The target was an Asp23/Gls24 family envelope stress response protein from Lachnospiraceae.

Target sequence: MSSETAHINTITMQTDGCEGVVKIADDVVAIIAGLAASDVKGVASLGGNVTRDVISRLGIKSIGKGVKLSVDADGQANVTLSVNVRYGYNVPETCAKVQDRVKTAIETMTGLSVGEVNIRVASIVVGKSQQPAEKE

Starting minibinder sequence: SPPLSKEEKREMFEELFEAFFRILEENDIPAREWAKENQEELEELIESMRAAGFDPIFIEVMEEMMEKVLEEN

Folding the sequences together gives this model.
């Protein structure tokens, strides 16, 4: 898959500005990366704006705000995202799983090659999210 | 790298959307109410992704998950 047909610049059309559609496509990839990270056991939430107020107010766009995505000169996607890790989980192991899940999701959806997935651990979270779905 | 099968893609995308809805529920946001409030934006997003050539399986799963959430009571 070449970069010209990818989700980066194939949708150059005017909505409310010259970047509306292209920006939406980049936002979707960022959202998918964030969802893939959130699906990993041990990740309590993204370090960005996945709070109740942001989710209910901004909708789907808020999930991707904590994700930085760029495509370098070699055509590789480079991703940086922040996560909050649940207390009791091995941080390096959890981050490695996040890297793998995010890479797979992006490569599958877009056909881009993923170069780096940089994970920032914003916090360690305790409380009710510490207890995954085990016996009641 | 070799592409995932149609079934593997569908399963992966379904897991992603289920994770999203789980996040909503954990934040006391019912998925149905979220989907209703964002339905027009999601439909516009789907059309943009379709025009951009996103994987049709992803789009299909997104549409299915939206319909399921909006229609079930």
């Amino acid at each position: 898959m070449s970069s010209e047909t990818a989700h980066i610049n194939t949708i150059t059309m005017q909505t409310d500005g010259c970047e509306g559609v292209v920006k939406i496509a980049d936002d979707v990839v960022a959202i998918i990366a964030g969802l893939a990270a959130s699906d990993v056991k041990g990740v309590a939430s993204l370090g960005g704006n996945v709070t109740r107020d942001v989710i209910s107010r901004l909708g789907i766009k808020s999930i991707g705000k904590g994700v930085k995505l760029s495509v370098d000169a070699d055509g590789q996607a480079n991703v940086t995202l922040s996560v909050n890790v649940r207390y009791g989980y091995n941080v390096p192991e959890t981050c490695a799983k996040v890297q793998d899940r995010v890479k797979t999701a992006i490569e599958t959806m877009t056909g881009l090659s993923v170069g780096e997935v940089n994970i920032r651990v914003a916090s360690i979270v305790v409380g009710k999210s510490q207890q995954p779905a085990e016996k009641e | 790298s070799p592409p995932l099968s149609k079934e593997e893609k569908r399963e992966m995308f379904e897991e992603l959307f289920e994770a999203f809805f789980r996040i909503l529920e954990e934040n006391d946001i019912p998925a149905r109410e979220w989907a209703k409030e964002n339905q027009e934006e999601l439909e516009e997003l789907i059309e943009s992704m379709r025009a951009a050539g996103f994987d049709p399986i992803f789009i299909e799963v997104m549409e299915e998950m939206m319909e399921k959430v909006l229609e079930e009571n």

All structures and binding changes were predicted computationally, not measured.

## Step 1: Leu4Met/Met12Ser

In short, Leu4Met/Met12Ser was predicted to worsen binding, and the starting design remained the incumbent. Binder Leu4 had rested on target Thr108, and binder Met12 on target Thr104, Ala105 and Thr108. The variant could not be placed reliably. Serine may have been too small and polar for this patch, although neither substitution was tested alone.

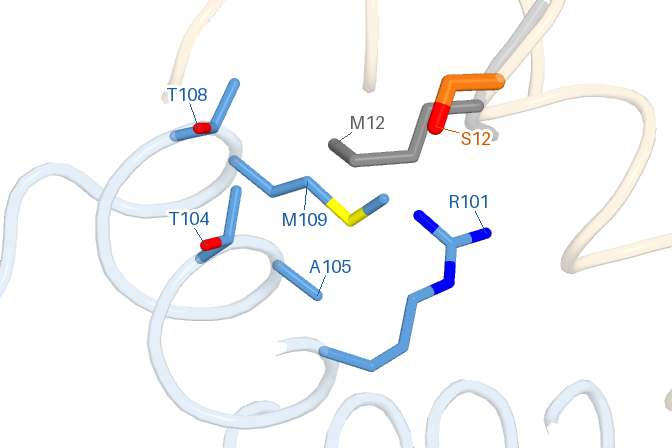
Met12Ser (old side chain gray, new orange) with target Thr104, Ala105 and Thr108 (blue). Dashes in these pictures mark polar contacts in a single prediction; the text goes by what most predictions agree on, which may be fewer bonds.

## Step 2: Phe54Trp/Met62Ile

With Phe54Trp/Met62Ile, predicted binding held about steady, and the incumbent stayed. In the binder's loop, Trp54 kept phenylalanine's contacts with target Val28, Val29 and Met109 and exchanged Ala25 for Thr110, suggesting room for either aromatic ring. Position 62 made no persistent target contact in either form.

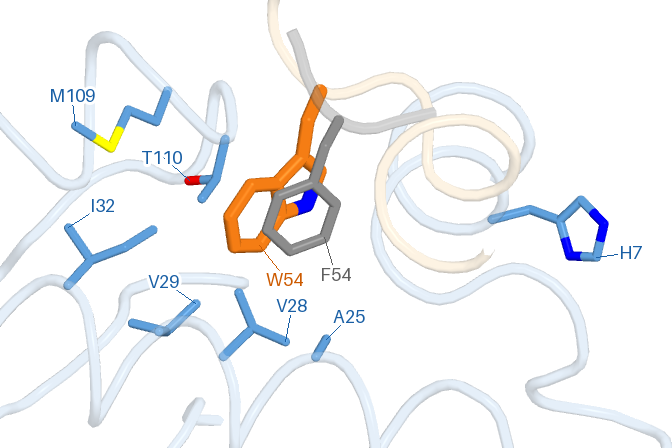
Phe54Trp with target Ala25, Val28, Val29, Met109 and Thr110.

## Step 3: Phe20Leu

The Phe20Leu variant was predicted to associate more readily than the incumbent and replaced it. Both side chains, on the binder's first helix, lay against target Leu35 and Ile63. The unchanged contacts did not explain the gain, though leucine may have fitted these aliphatic neighbors better.

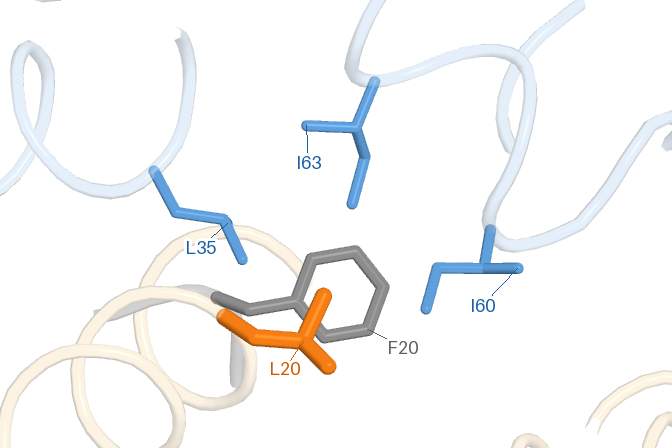
Phe20Leu with target Leu35, Ile60 and Ile63.

## Step 4: Ala52Val/Phe58Asp

For Ala52Val/Phe58Asp, the predicted outcome was a large loss of affinity, and the pair was dropped. Binder Ala52 had lacked a stable contact, whereas Phe58, on the third helix, had covered target Ile32 and Met109. No dependable complex emerged. Placing a charge against that hydrophobic surface was the likelier cause.

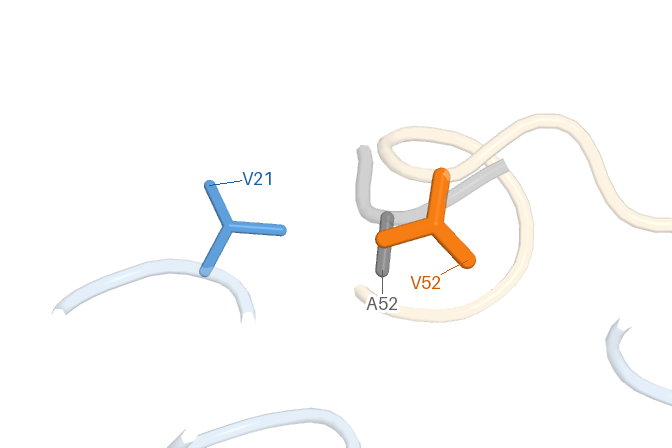
Ala52Val, overlaid on the earlier design's pose, with target Val21.

## Step 5: Arg22Asp/Asp55Trp

Arg22Asp/Asp55Trp was modelled as a large regression from the incumbent and was discarded. Binder Arg22 had formed a salt bridge with target Asp39, and binder Asp55 had touched target Met109 and shared a backbone hydrogen bond with it. The variant's placement was uncertain. Charge repulsion at 22, a loop distorted by tryptophan, or both could have contributed.

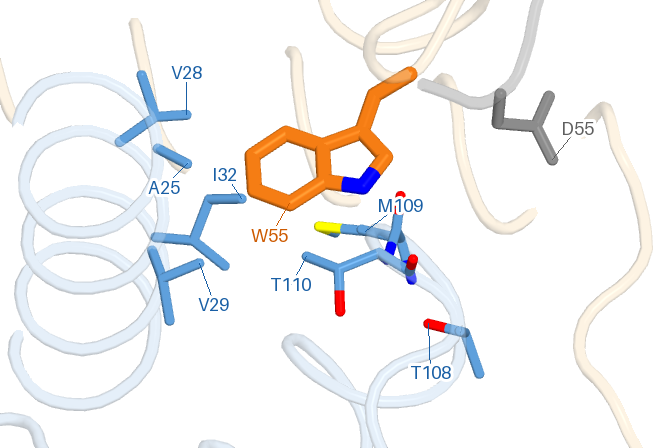
Asp55Trp with target Thr108, Met109 and Thr110.

## Step 6: Ser48Ala/Val69Thr

In brief, Ser48Ala/Val69Thr was predicted to improve binding, and both substitutions were kept. On the binder's second helix, Ser48 had only grazed target Ile24, whereas alanine settled against it, plausibly a better nonpolar match. Position 69 had no lasting target contact, though its contribution could not be excluded. Binder Leu4 lost contact with target Thr108.

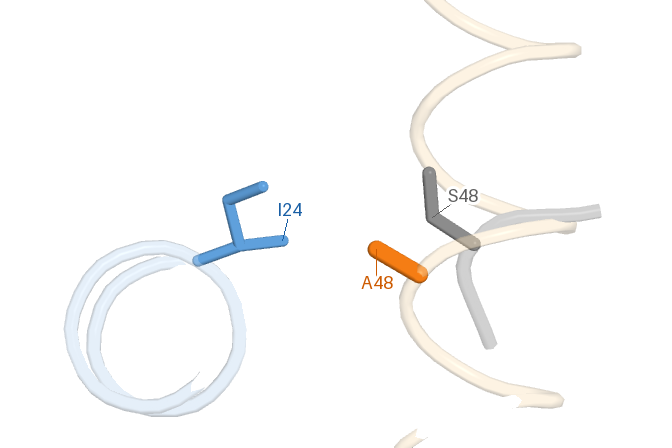
Ser48Ala with target Ile24.

## Step 7: Leu20Asn/Phe58Tyr

With Leu20Asn/Phe58Tyr, computed binding deteriorated sharply, and the incumbent stood. Binder Leu20 had contacted target Leu35, and binder Phe58 target Met109. The variant had no reliable bound arrangement. Both substitutions brought polar groups to hydrophobic sites, where burial without hydrogen-bond partners was probably costly.

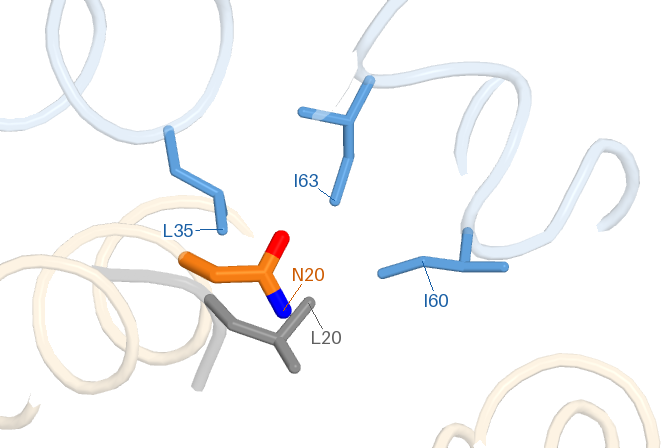
Leu20Asn with target Leu35, Ile60 and Ile63.

## Step 8: Asn38Ala/Glu41Tyr

The Asn38Ala/Glu41Tyr variant was expected to associate less readily than the incumbent and was set aside. On the binder's second helix, Ala38 met target Leu58, where asparagine had skimmed Gly59. Binder Tyr41 lost glutamate's salt bridge to target Lys61 and found no steady replacement, which may explain the decline. Elsewhere, binder Phe54 gained target Met109, but binder Asn27 lost its packing and hydrogen bond with target Arg52.

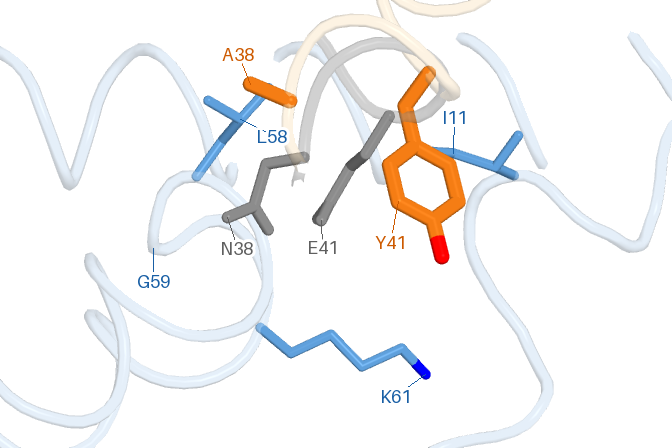
Asn38Ala/Glu41Tyr with target Leu58, Gly59 and Lys61.

## Step 9: Trp34Phe

The predicted outcome of Trp34Phe was a gain of affinity, making it the incumbent. On the second helix, phenylalanine retained tryptophan's contacts with target Gly59 and Ile60 and added Ile55. Binder Leu20 gained target Ile60 and Ile63, and binder Ile23 also reached the latter, suggesting that the smaller ring let the surfaces fit more closely.

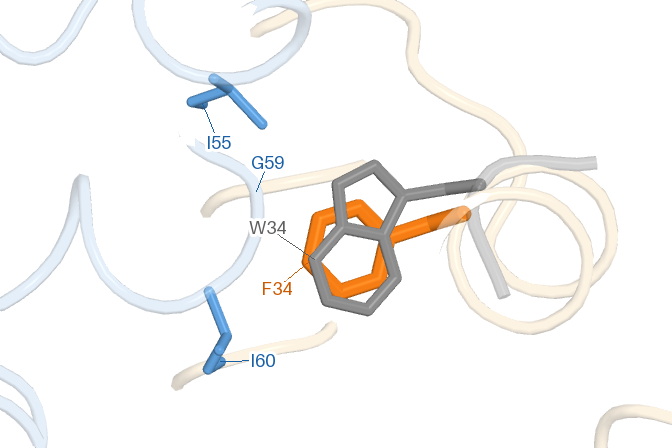
Trp34Phe with target Ile55, Gly59 and Ile60.

## Step 10: Ala19Gly/Phe54Ala

Ala19Gly/Phe54Ala was a large computed regression and was rejected. Binder Phe54 had covered target Val28, Val29, Met109 and Thr110, but alanine scarcely reached Met109. Binder Gly19 kept little of alanine's contact with target Asp39. The binder shifted, bringing its Ile23 onto target Ser38 and its Leu45 onto target Ile31. Lost hydrophobic burial probably mattered, and glycine may also have destabilized the first helix.

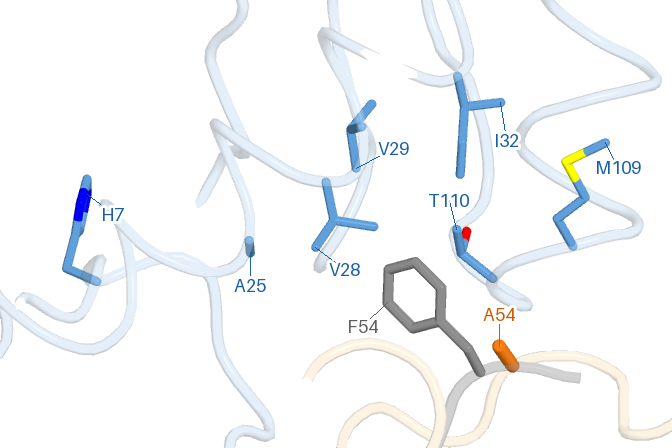
Phe54Ala with target Val28, Val29, Met109 and Thr110.

## Step 11: Phe34Leu/Glu41Ile

Put briefly, Phe34Leu/Glu41Ile made predicted binding much worse, and neither substitution was kept. Binder Leu34 only brushed target Ile55 and Ile60, suggesting that it could not fill the ring's space. Binder Ile41 lost glutamate's marginal contacts with target Leu58, Ile60 and Lys61. Binder Leu20 and Ile23 also left target Ile63, and binder Asn27 lost its hydrogen bond to target Arg52.

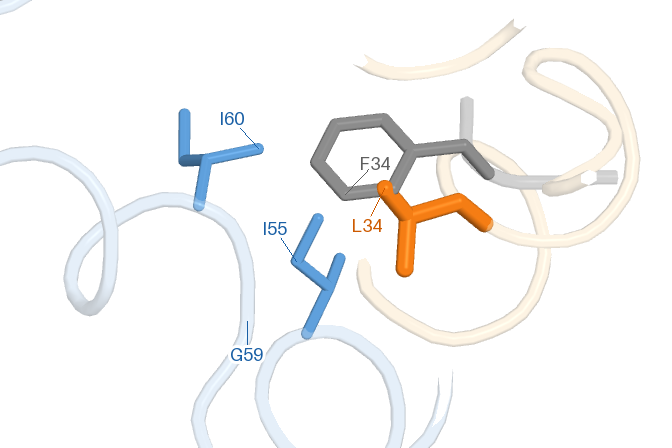
Phe34Leu with target Ile55, Gly59 and Ile60.

## Step 12: Phe13Tyr/Asn38Gln

With Phe13Tyr/Asn38Gln, predicted binding improved over the incumbent, and both were carried forward. Tyr13, on the binder's first helix, preserved the ring's contacts with target Thr108 and Met109. Binder Gln38 lay against target Gly59, which asparagine had hardly reached, and hydrogen-bonded to the backbone of target Ile60. The amide's longer reach was a plausible explanation, but was not tested separately.

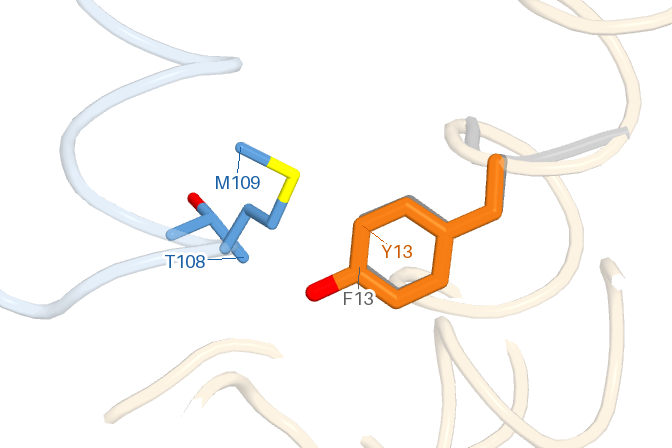
Phe13Tyr with target Thr108 and Met109.

## Step 13: Tyr13Met/Phe34Met

The Tyr13Met/Phe34Met variant was predicted to associate less readily, leaving the incumbent in place. Binder Met13 kept target Met109 but lost Thr108, while binder Met34 kept target Gly59 but lost Ile55 and Ile60. Hydrogen bonds from binder Gln38 and Asp55 also disappeared. Flexible chains apparently replaced the rings poorly, despite new contacts from binder Leu4, Met12 and Leu16 around target Thr108 and Met109.

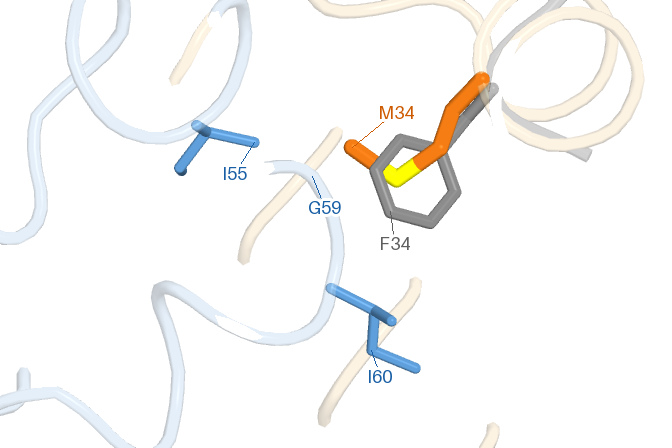
Phe34Met with target Ile55, Gly59 and Ile60.

## Step 14: Ala19Ile

For Ala19Ile, the prediction was a loss of affinity, and alanine was retained. On the first helix, isoleucine added target Leu35 and Ser38 to alanine's contact with Asp39, but binder Arg22 lost its salt bridge to that aspartate. The branched side chain may have crowded the charge pair apart, outweighing the extra packing.

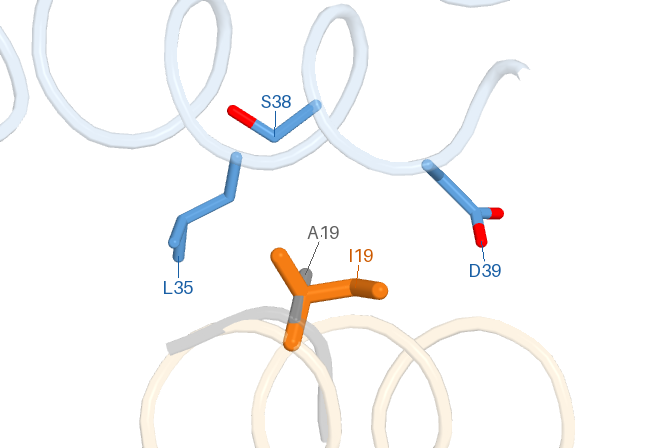
Ala19Ile with target Leu35, Ser38 and Asp39.

## Step 15: Asn27Gln/Leu45Met

Asn27Gln/Leu45Met was a modelled improvement on the incumbent and was adopted. Binder Gln27 kept asparagine's contacts with target Thr51, Arg52 and Ile55, while the backbones of binder Gln27 and Asp28 gained hydrogen bonds to that arginine. Binder Met45 extended leucine's contact with target Val28 to Ile31, Ile60 and Lys61. Either longer side chain could have offset the lost salt bridge between binder Glu15 and target Arg101.

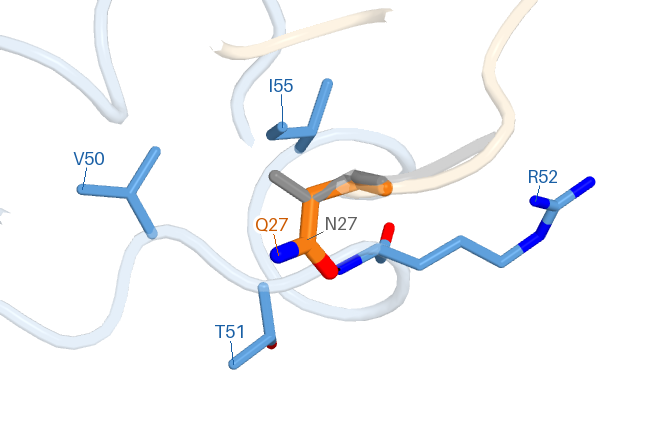
Asn27Gln with target Thr51, Arg52 and Ile55.

## Step 16: Glu26Asp/Asp28Pro

In short, Glu26Asp/Asp28Pro was expected to weaken binding greatly and was discarded. Binder Asp26 grazed target Arg52, where glutamate had made no steady contact. In the binder's loop, Pro28 skimmed target Ser56 and lost the backbone hydrogen bond to Arg52. Binder Gln27 traded target Thr51 for Ser56, and binder Leu16 and Leu20 lost target Ile32 and Ile63, respectively. Proline's constrained backbone may have reshaped the loop.

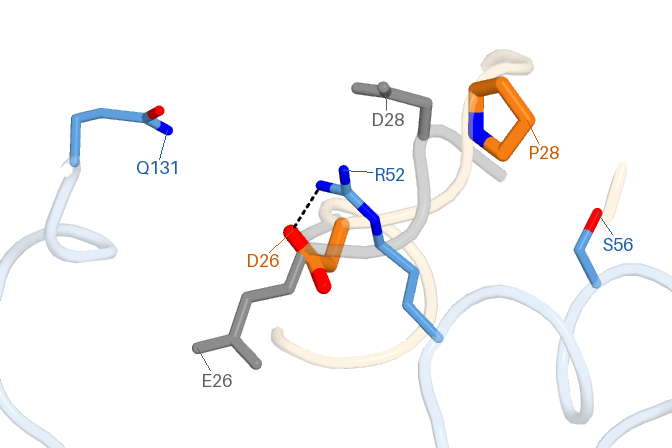
Glu26Asp/Asp28Pro with target Arg52 and Ser56.

## Final design and target preferences

The best design, from step 15, carried Phe13Tyr/Phe20Leu/Asn27Gln/Trp34Phe/Asn38Gln/Leu45Met/Ser48Ala/Val69Thr and was predicted to bind far better than the start, with a confidently modelled interface.

Final sequence: SPPLSKEEKREMYEELFEALFRILEEQDIPAREFAKEQQEELEEMIEAMRAAGFDPIFIEVMEEMMEKTLEEN

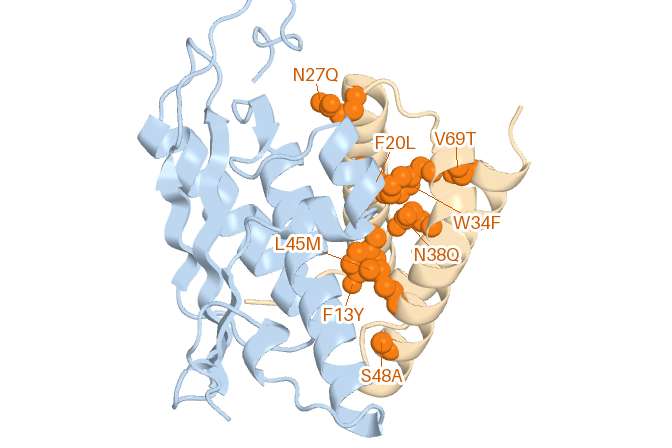
The final complex, with the target pale blue, the binder pale orange and substituted side chains as orange spheres.

The predictions favored a broad hydrophobic face, although most evidence came from paired substitutions. Aromatic binder residues at 13, 54 and 58 surrounded target Met109. Binder Leu20 and Phe34, each preferred on its own to a larger residue, covered target Leu35, Ile55, Ile60 and Ile63, while binder Met45 and Ala48 met target Val28 and Ile24, respectively.

Among polar contacts, the predictions favored binder glutamines at 27 and 38 reaching the target backbone, and salt bridges from binder Arg22 and Glu41 to target Asp39 and Lys61. They disfavored variants with polar residues at 12, 20 or 58 (including tyrosine at 58), no ring at 34 or 54, glycine or isoleucine replacing alanine at 19, a reversed charge at 22, or proline at 28.